A binder at this site must cover hydrophobic side chains on a set of helices while also accommodating the acidic residues beside them. The target is an HPt domain-containing protein from Piscirickettsiaceae, and the binder is a nanobody. Every structure and binding effect described here is computed, not measured.

Target sequence: MSDPVNTENLSQLKTLIGEDLKDILQTFLEIAPETLNGIKVAIIEEDASALRHQAHTLKGSSANIGATTLPALCLALENKGKEGITQGQEILLKQVEDETDKVIRFLQHSINHFSQL

Starting nanobody: EVQLVESGGGLVQPGGSLRLSCAASGFTFSDYAMSWVRQAPGKGLEWIGRIDIDGDTSYNPSLKSLVTISRDNSKNTLYLQMNSLRAEDTATYYCARLSITTDFDRGGGLTFKLYWGQGTTVTVSS

Predicted complex (target, then binder):
Amino acid sequence: MSDPVNTENLSQLKTLIGEDLKDILQTFLEIAPETLNGIKVAIIEEDASALRHQAHTLKGSSANIGATTLPALCLALENKGKEGITQGQEILLKQVEDETDKVIRFLQHSINHFSQL
Amino acid sequence: EVQLVESGGGLVQPGGSLRLSCAASGFTFSDYAMSWVRQAPGKGLEWIGRIDIDGDTSYNPSLKSLVTISRDNSKNTLYLQMNSLRAEDTATYYCARLSITTDFDRGGGLTFKLYWGQGTTVTVSS
């Protein structure tokens, strides 16, 4: 299985910014669940503009910490929002949910074992 | 506009000591954690350490015994005290401020930016 986050990228960031990387990762852990919930709410409320916005936010946030798969999944949802489409996205939403969970768990592990990163 | 200006570099003999300063302007200095980083000739950037708003410090383990970071919020100034200097400590030294933002209105979500000055050069040579 491929890692959900590029470990070399995290190690290079640690060399550059040291302990500040923990703050960046912790911030992601705080905002990602809220952004994912915003995506779900946008779909329930059939709000394509909110879907586009929330998917764009999760895409950018995940790309900035070096996620490998999540940004592309978020781009797919973002594009649906741009097209005005909110319904019929159950498979893609599940993929985004699952990949977000993988990223969160990976980053929590990285924080807990920061000295070895 | 955030401005960081490093000073205090120069030529020092091995085993010597040097204190670098970083003058900050364009932001409320006391509200931000501050860091020192360095770049040896031909090498990448290396994080030295950080001091938070309460004065708590953390250091790169490889440098911890050689450096002390302090701040004077009344002077908007960050300091790096270096002791027992070695030839491998020859580098350009930068102070830095990390900004982390979550800009939902403009998109992009979590972003971060490192502000740093032009640096001050320390040469450790016999």

Numbering is sequential along each chain. In the starting design, the first lead, CDR3 lays L98, I100, L110, F112 and L114 across the target's helices. R50 in CDR2 forms salt bridges with target D20 and D23, while framework L45 and W47 meet the target between T15 and E19.

The CDR3 mutant T102P, F104P, T111N is strongly disfavored by the calculation. T102 originally contacts target I31, and F104 donates or accepts a backbone hydrogen bond at target H53, but the mutant cannot be placed reliably. Two nearby prolines may restrict the loop too much, though no single mutation can be blamed.

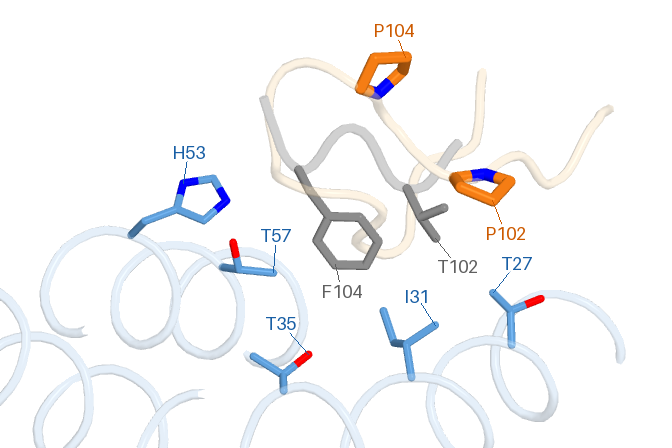
F104P and T102P overlaid on the lead's pose near target I31, H53 and T57, with old side chains gray, new ones orange and target residues blue. Throughout, dashed lines are the polar contacts of just the one model drawn; some don't hold up in repeat predictions, and the text doesn't count them.

With L98F and L110F, computed binding goes down. F98 adds target I17 to leucine's contacts, and F110 adds target I24 and I31. However, position 110 loses its backbone hydrogen bond to target S61, which binder G108 now engages, and binder T102 leaves I31. The larger rings seem to reach further at the cost of fit.

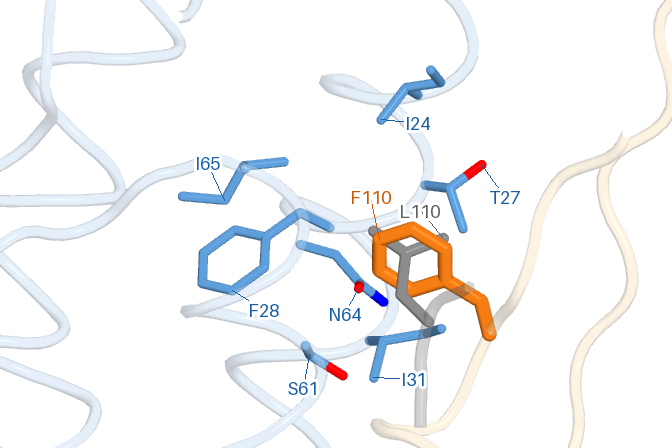
L110F among target I24, T27, F28, I31, S61 and N64.

The mutant R50Y, L98N is predicted to bind far more weakly. Tyrosine cannot replace arginine's salt bridges, and asparagine puts a polar amide where leucine lies against target D20 and I24. Either loss could explain why no dependable complex emerges.

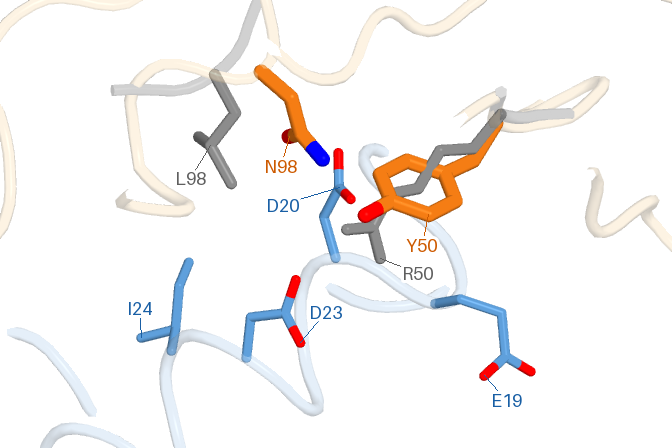
R50Y and L98N overlaid on the lead's pose near target D20, D23 and I24.

S58G with G108P leaves computed binding about the same. Position 58 gives up a marginal contact with target E19. P108 rests against target G60 and hydrogen-bonds through its backbone to S61, both only grazed by glycine, and binder W116 reaches target L16. These added contacts bring no evident advantage, so the lead stays.

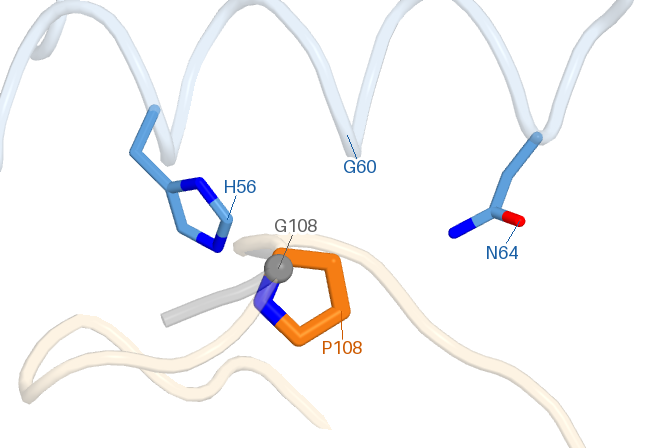
G108P beside target H56, G60 and N64.

The calculation is essentially indifferent to F104P with T111K. Proline loses phenylalanine's contact with target T57 and the backbone bond to H53, while lysine, like threonine, only brushes target N64. The contacts of F104 therefore appear dispensable here.

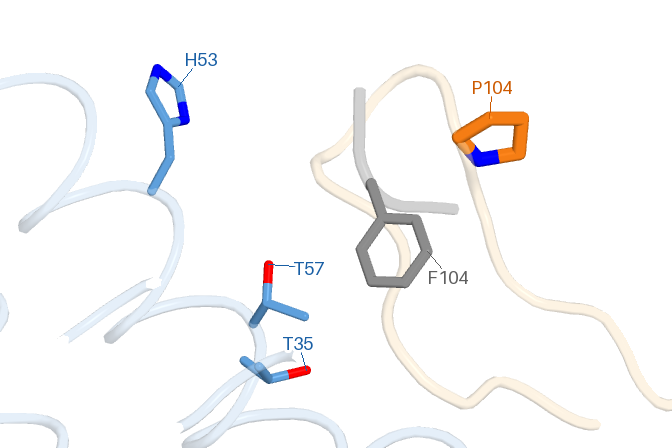
F104P near target T35, H53 and T57.

Combining S35N, D105Q and G108N makes little difference to predicted binding. In CDR1, N35 turns a faint contact with target D20 into a hydrogen bond, while positions 105 and 108 remain at the fringe of the interface. None of the mutations is kept.

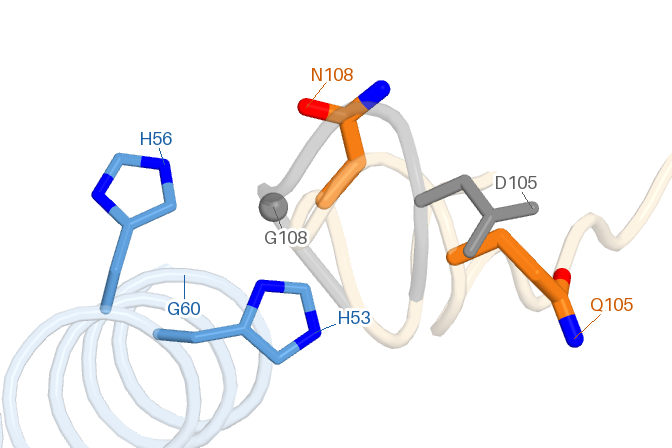
G108N and D105Q near target H53, H56 and G60.

Computed binding drops sharply for F104T with L110T, and the binding mode becomes uncertain. In the lead, F104 meets target T57, and L110 nestles against target T27, F28 and S61. Since position 104 can lose its contacts, the likelier cause is the short, polar threonine at 110.

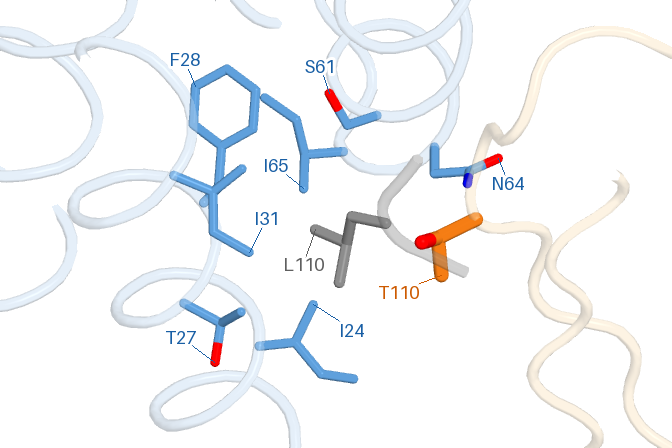
L110T facing target T27, F28, S61 and N64.

The mutant T111Q, F112S is expected to be a much weaker binder, with no well-defined complex. T111 is peripheral, but F112 covers target L13, I24 and N64. Serine probably leaves that largely hydrophobic patch uncovered.

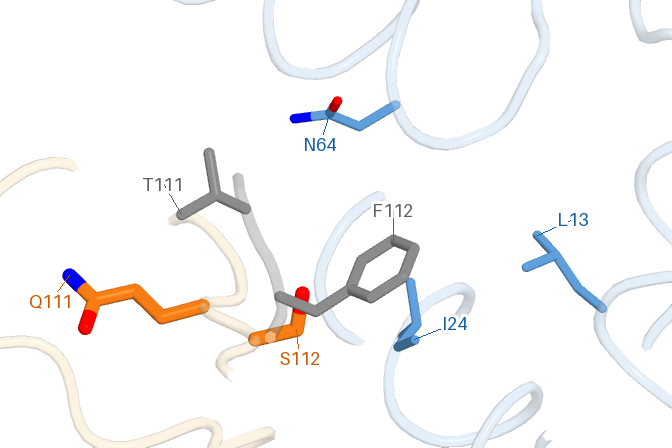
F112S and T111Q overlaid on the lead's pose near target L13, I24 and N64.

Pairing I100G with T111Q is heavily disfavored by the calculation. I100 spans target D23, I24 and T27, whereas the mutant has no trustworthy placement. Glycine removes that side chain and may loosen the loop, although a contribution from T111Q cannot be excluded.

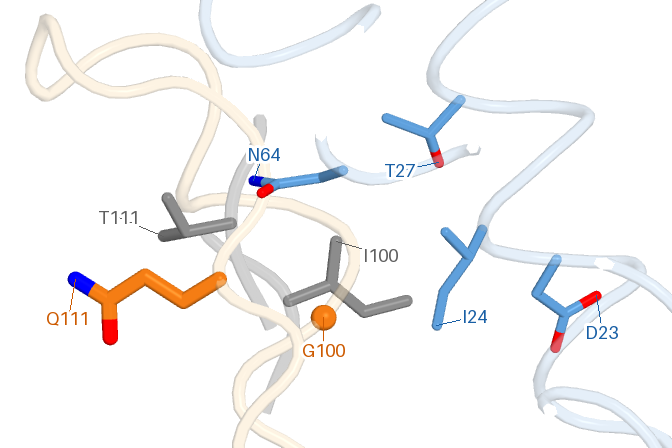
I100G and T111Q with target D23, I24, T27 and N64.

For S58R, G108V and F112M together, computed binding falls steeply, and the new contacts cannot be assigned. Of the original residues, only F112 makes substantial contact. Flexible methionine may substitute poorly for its flat ring against target L13 and I24, but the other mutations could also matter.

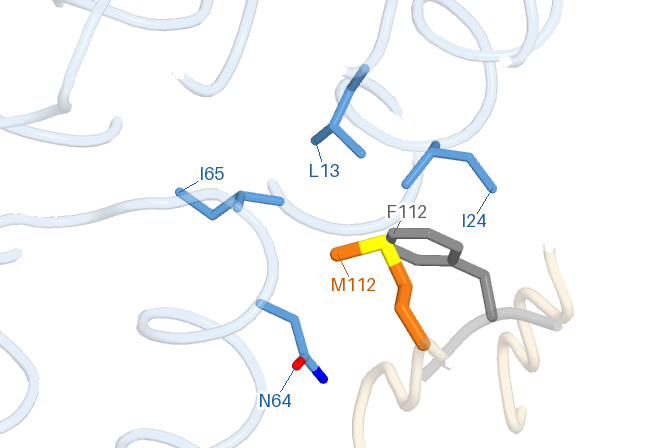
F112M beside target L13, I24, N64 and I65.

G108D with L110Y is predicted to bind much more weakly and yields no convincing arrangement. Tyrosine brings bulk and a hydroxyl to leucine's place by target F28, while aspartate adds charge where glycine skims the helix. Crowding and the cost of burying polar groups are both plausible causes.

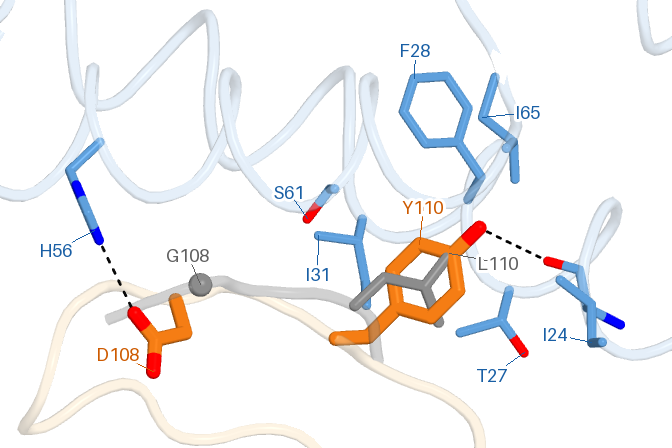
L110Y and G108D near target T27, F28, H56 and S61.

With D52N, T102V and L114M, computed binding goes up. V102 keeps the contact with target I31 while replacing a hydroxyl with a methyl, and M114 keeps the one with target I17. Position 52 has no stable contact either way, but binder R50 and S58 now lie against target E19. A better hydrophobic match and less negative charge facing an acidic site may both help. This mutant becomes the current lead, with all three mutations carried forward.

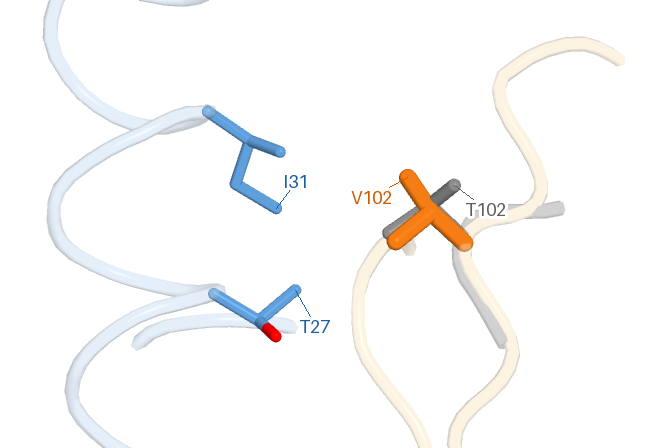
T102V next to target T27 and I31.

On this background, R50Y, V102W and F104Y give what is expected to be a far weaker binder, with no reliable orientation. The salt bridges to target D20 and D23 are again impossible, and larger side chains replace both V102 and F104 at target I31. Lost charge pairing fits both R50Y mutants, though crowding may contribute.

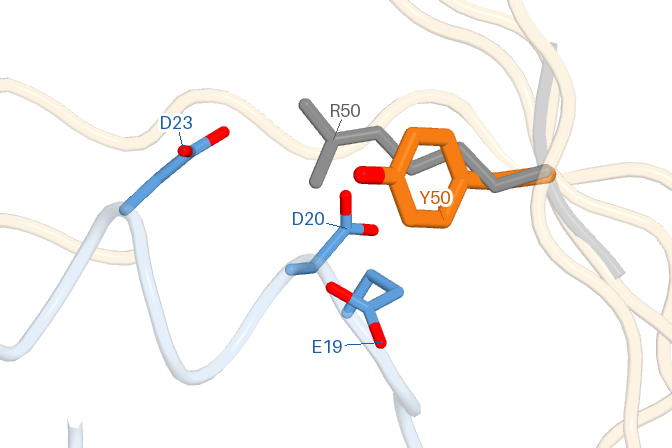
R50Y overlaid on the lead's pose near target E19, D20 and D23.

The calculation strongly disfavors G108Q with G109T. In the current lead, G108 shares a backbone hydrogen bond with target S61, which Q108 lacks. T109 presses closer to target G60 and S61, and target T57 gains a bond from binder G107 but loses binder F104. Because position 108 accepts proline and asparagine in earlier mutants, a branched residue at 109 may be what distorts the loop.

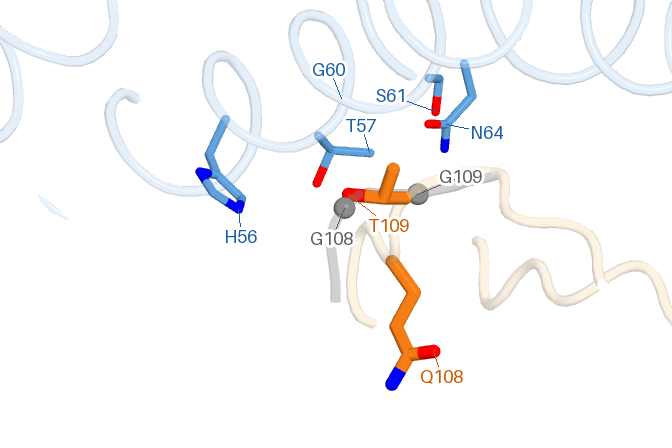
G109T and G108Q along target T57, G60 and S61.

The mutant S35R, M114E is predicted to bind more weakly. R35 gains a salt bridge to target D20 and a contact with I17, but E114 sets a carboxylate against that same isoleucine, and the binder's S58 and I100 lose target E19 and T27, respectively. These costs apparently outweigh the new ion pair.

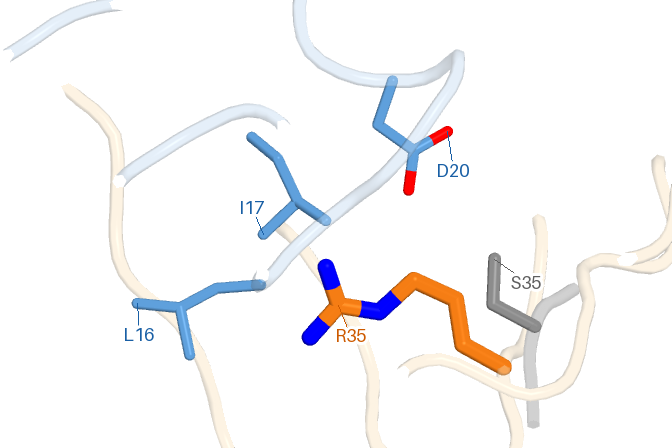
S35R near target L16, I17 and D20.

S99Q with R106T is predicted to bind more tightly and becomes the current lead. Position 99 has no persistent target contact before or after. R106 grazes target H53 and H56, T106 only H53, and binder G108 loses its backbone bond to target S61. The contacts do not explain this gain.

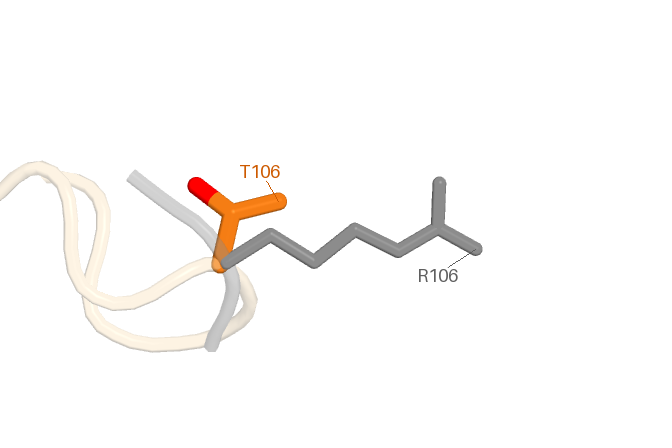
R106T, with no target residue close enough to be drawn.

The best design overall carries D52N, S99Q, T102V, R106T and L114M. It is expected to be a much stronger binder than the start, with moderate confidence in its modelled interface.

Final nanobody: EVQLVESGGGLVQPGGSLRLSCAASGFTFSDYAMSWVRQAPGKGLEWIGRINIDGDTSYNPSLKSLVTISRDNSKNTLYLQMNSLRAEDTATYYCARLQITVDFDTGGGLTFKMYWGQGTTVTVSS

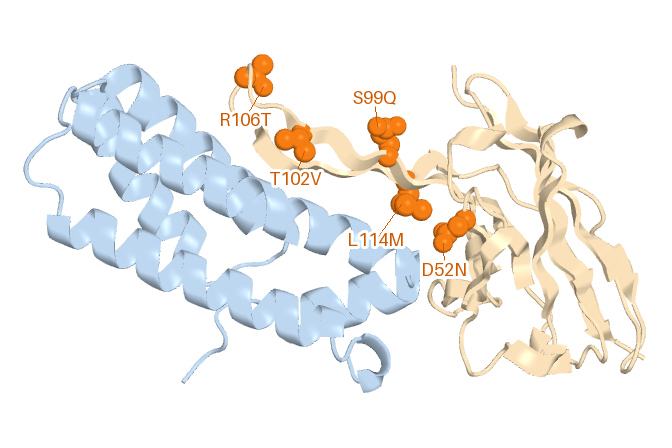
The final complex, with the target pale blue, the binder pale orange and the mutated side chains as orange spheres.

For this target, the predictions favor a positive R50 opposite target D20 and D23, beside a hydrophobic CDR3 face: L98 and I100 around target I24, L110 against target F28, and aromatic F112 over target L13. Nonpolar V102 and M114 suit target I31 and I17, and framework L45 and W47, never varied, complete the interface. Binder positions 104, 108 and 111 tolerate some substitutions.

Because the mutations come in groups, rules for single positions remain inferences. The predictions argue against removing the charge at binder position 50, putting small or polar residues in the hydrophobic face, enlarging its leucines to aromatics, or replacing G108 and G109 together. They appear to reward matching size and polarity more than simply adding contacts.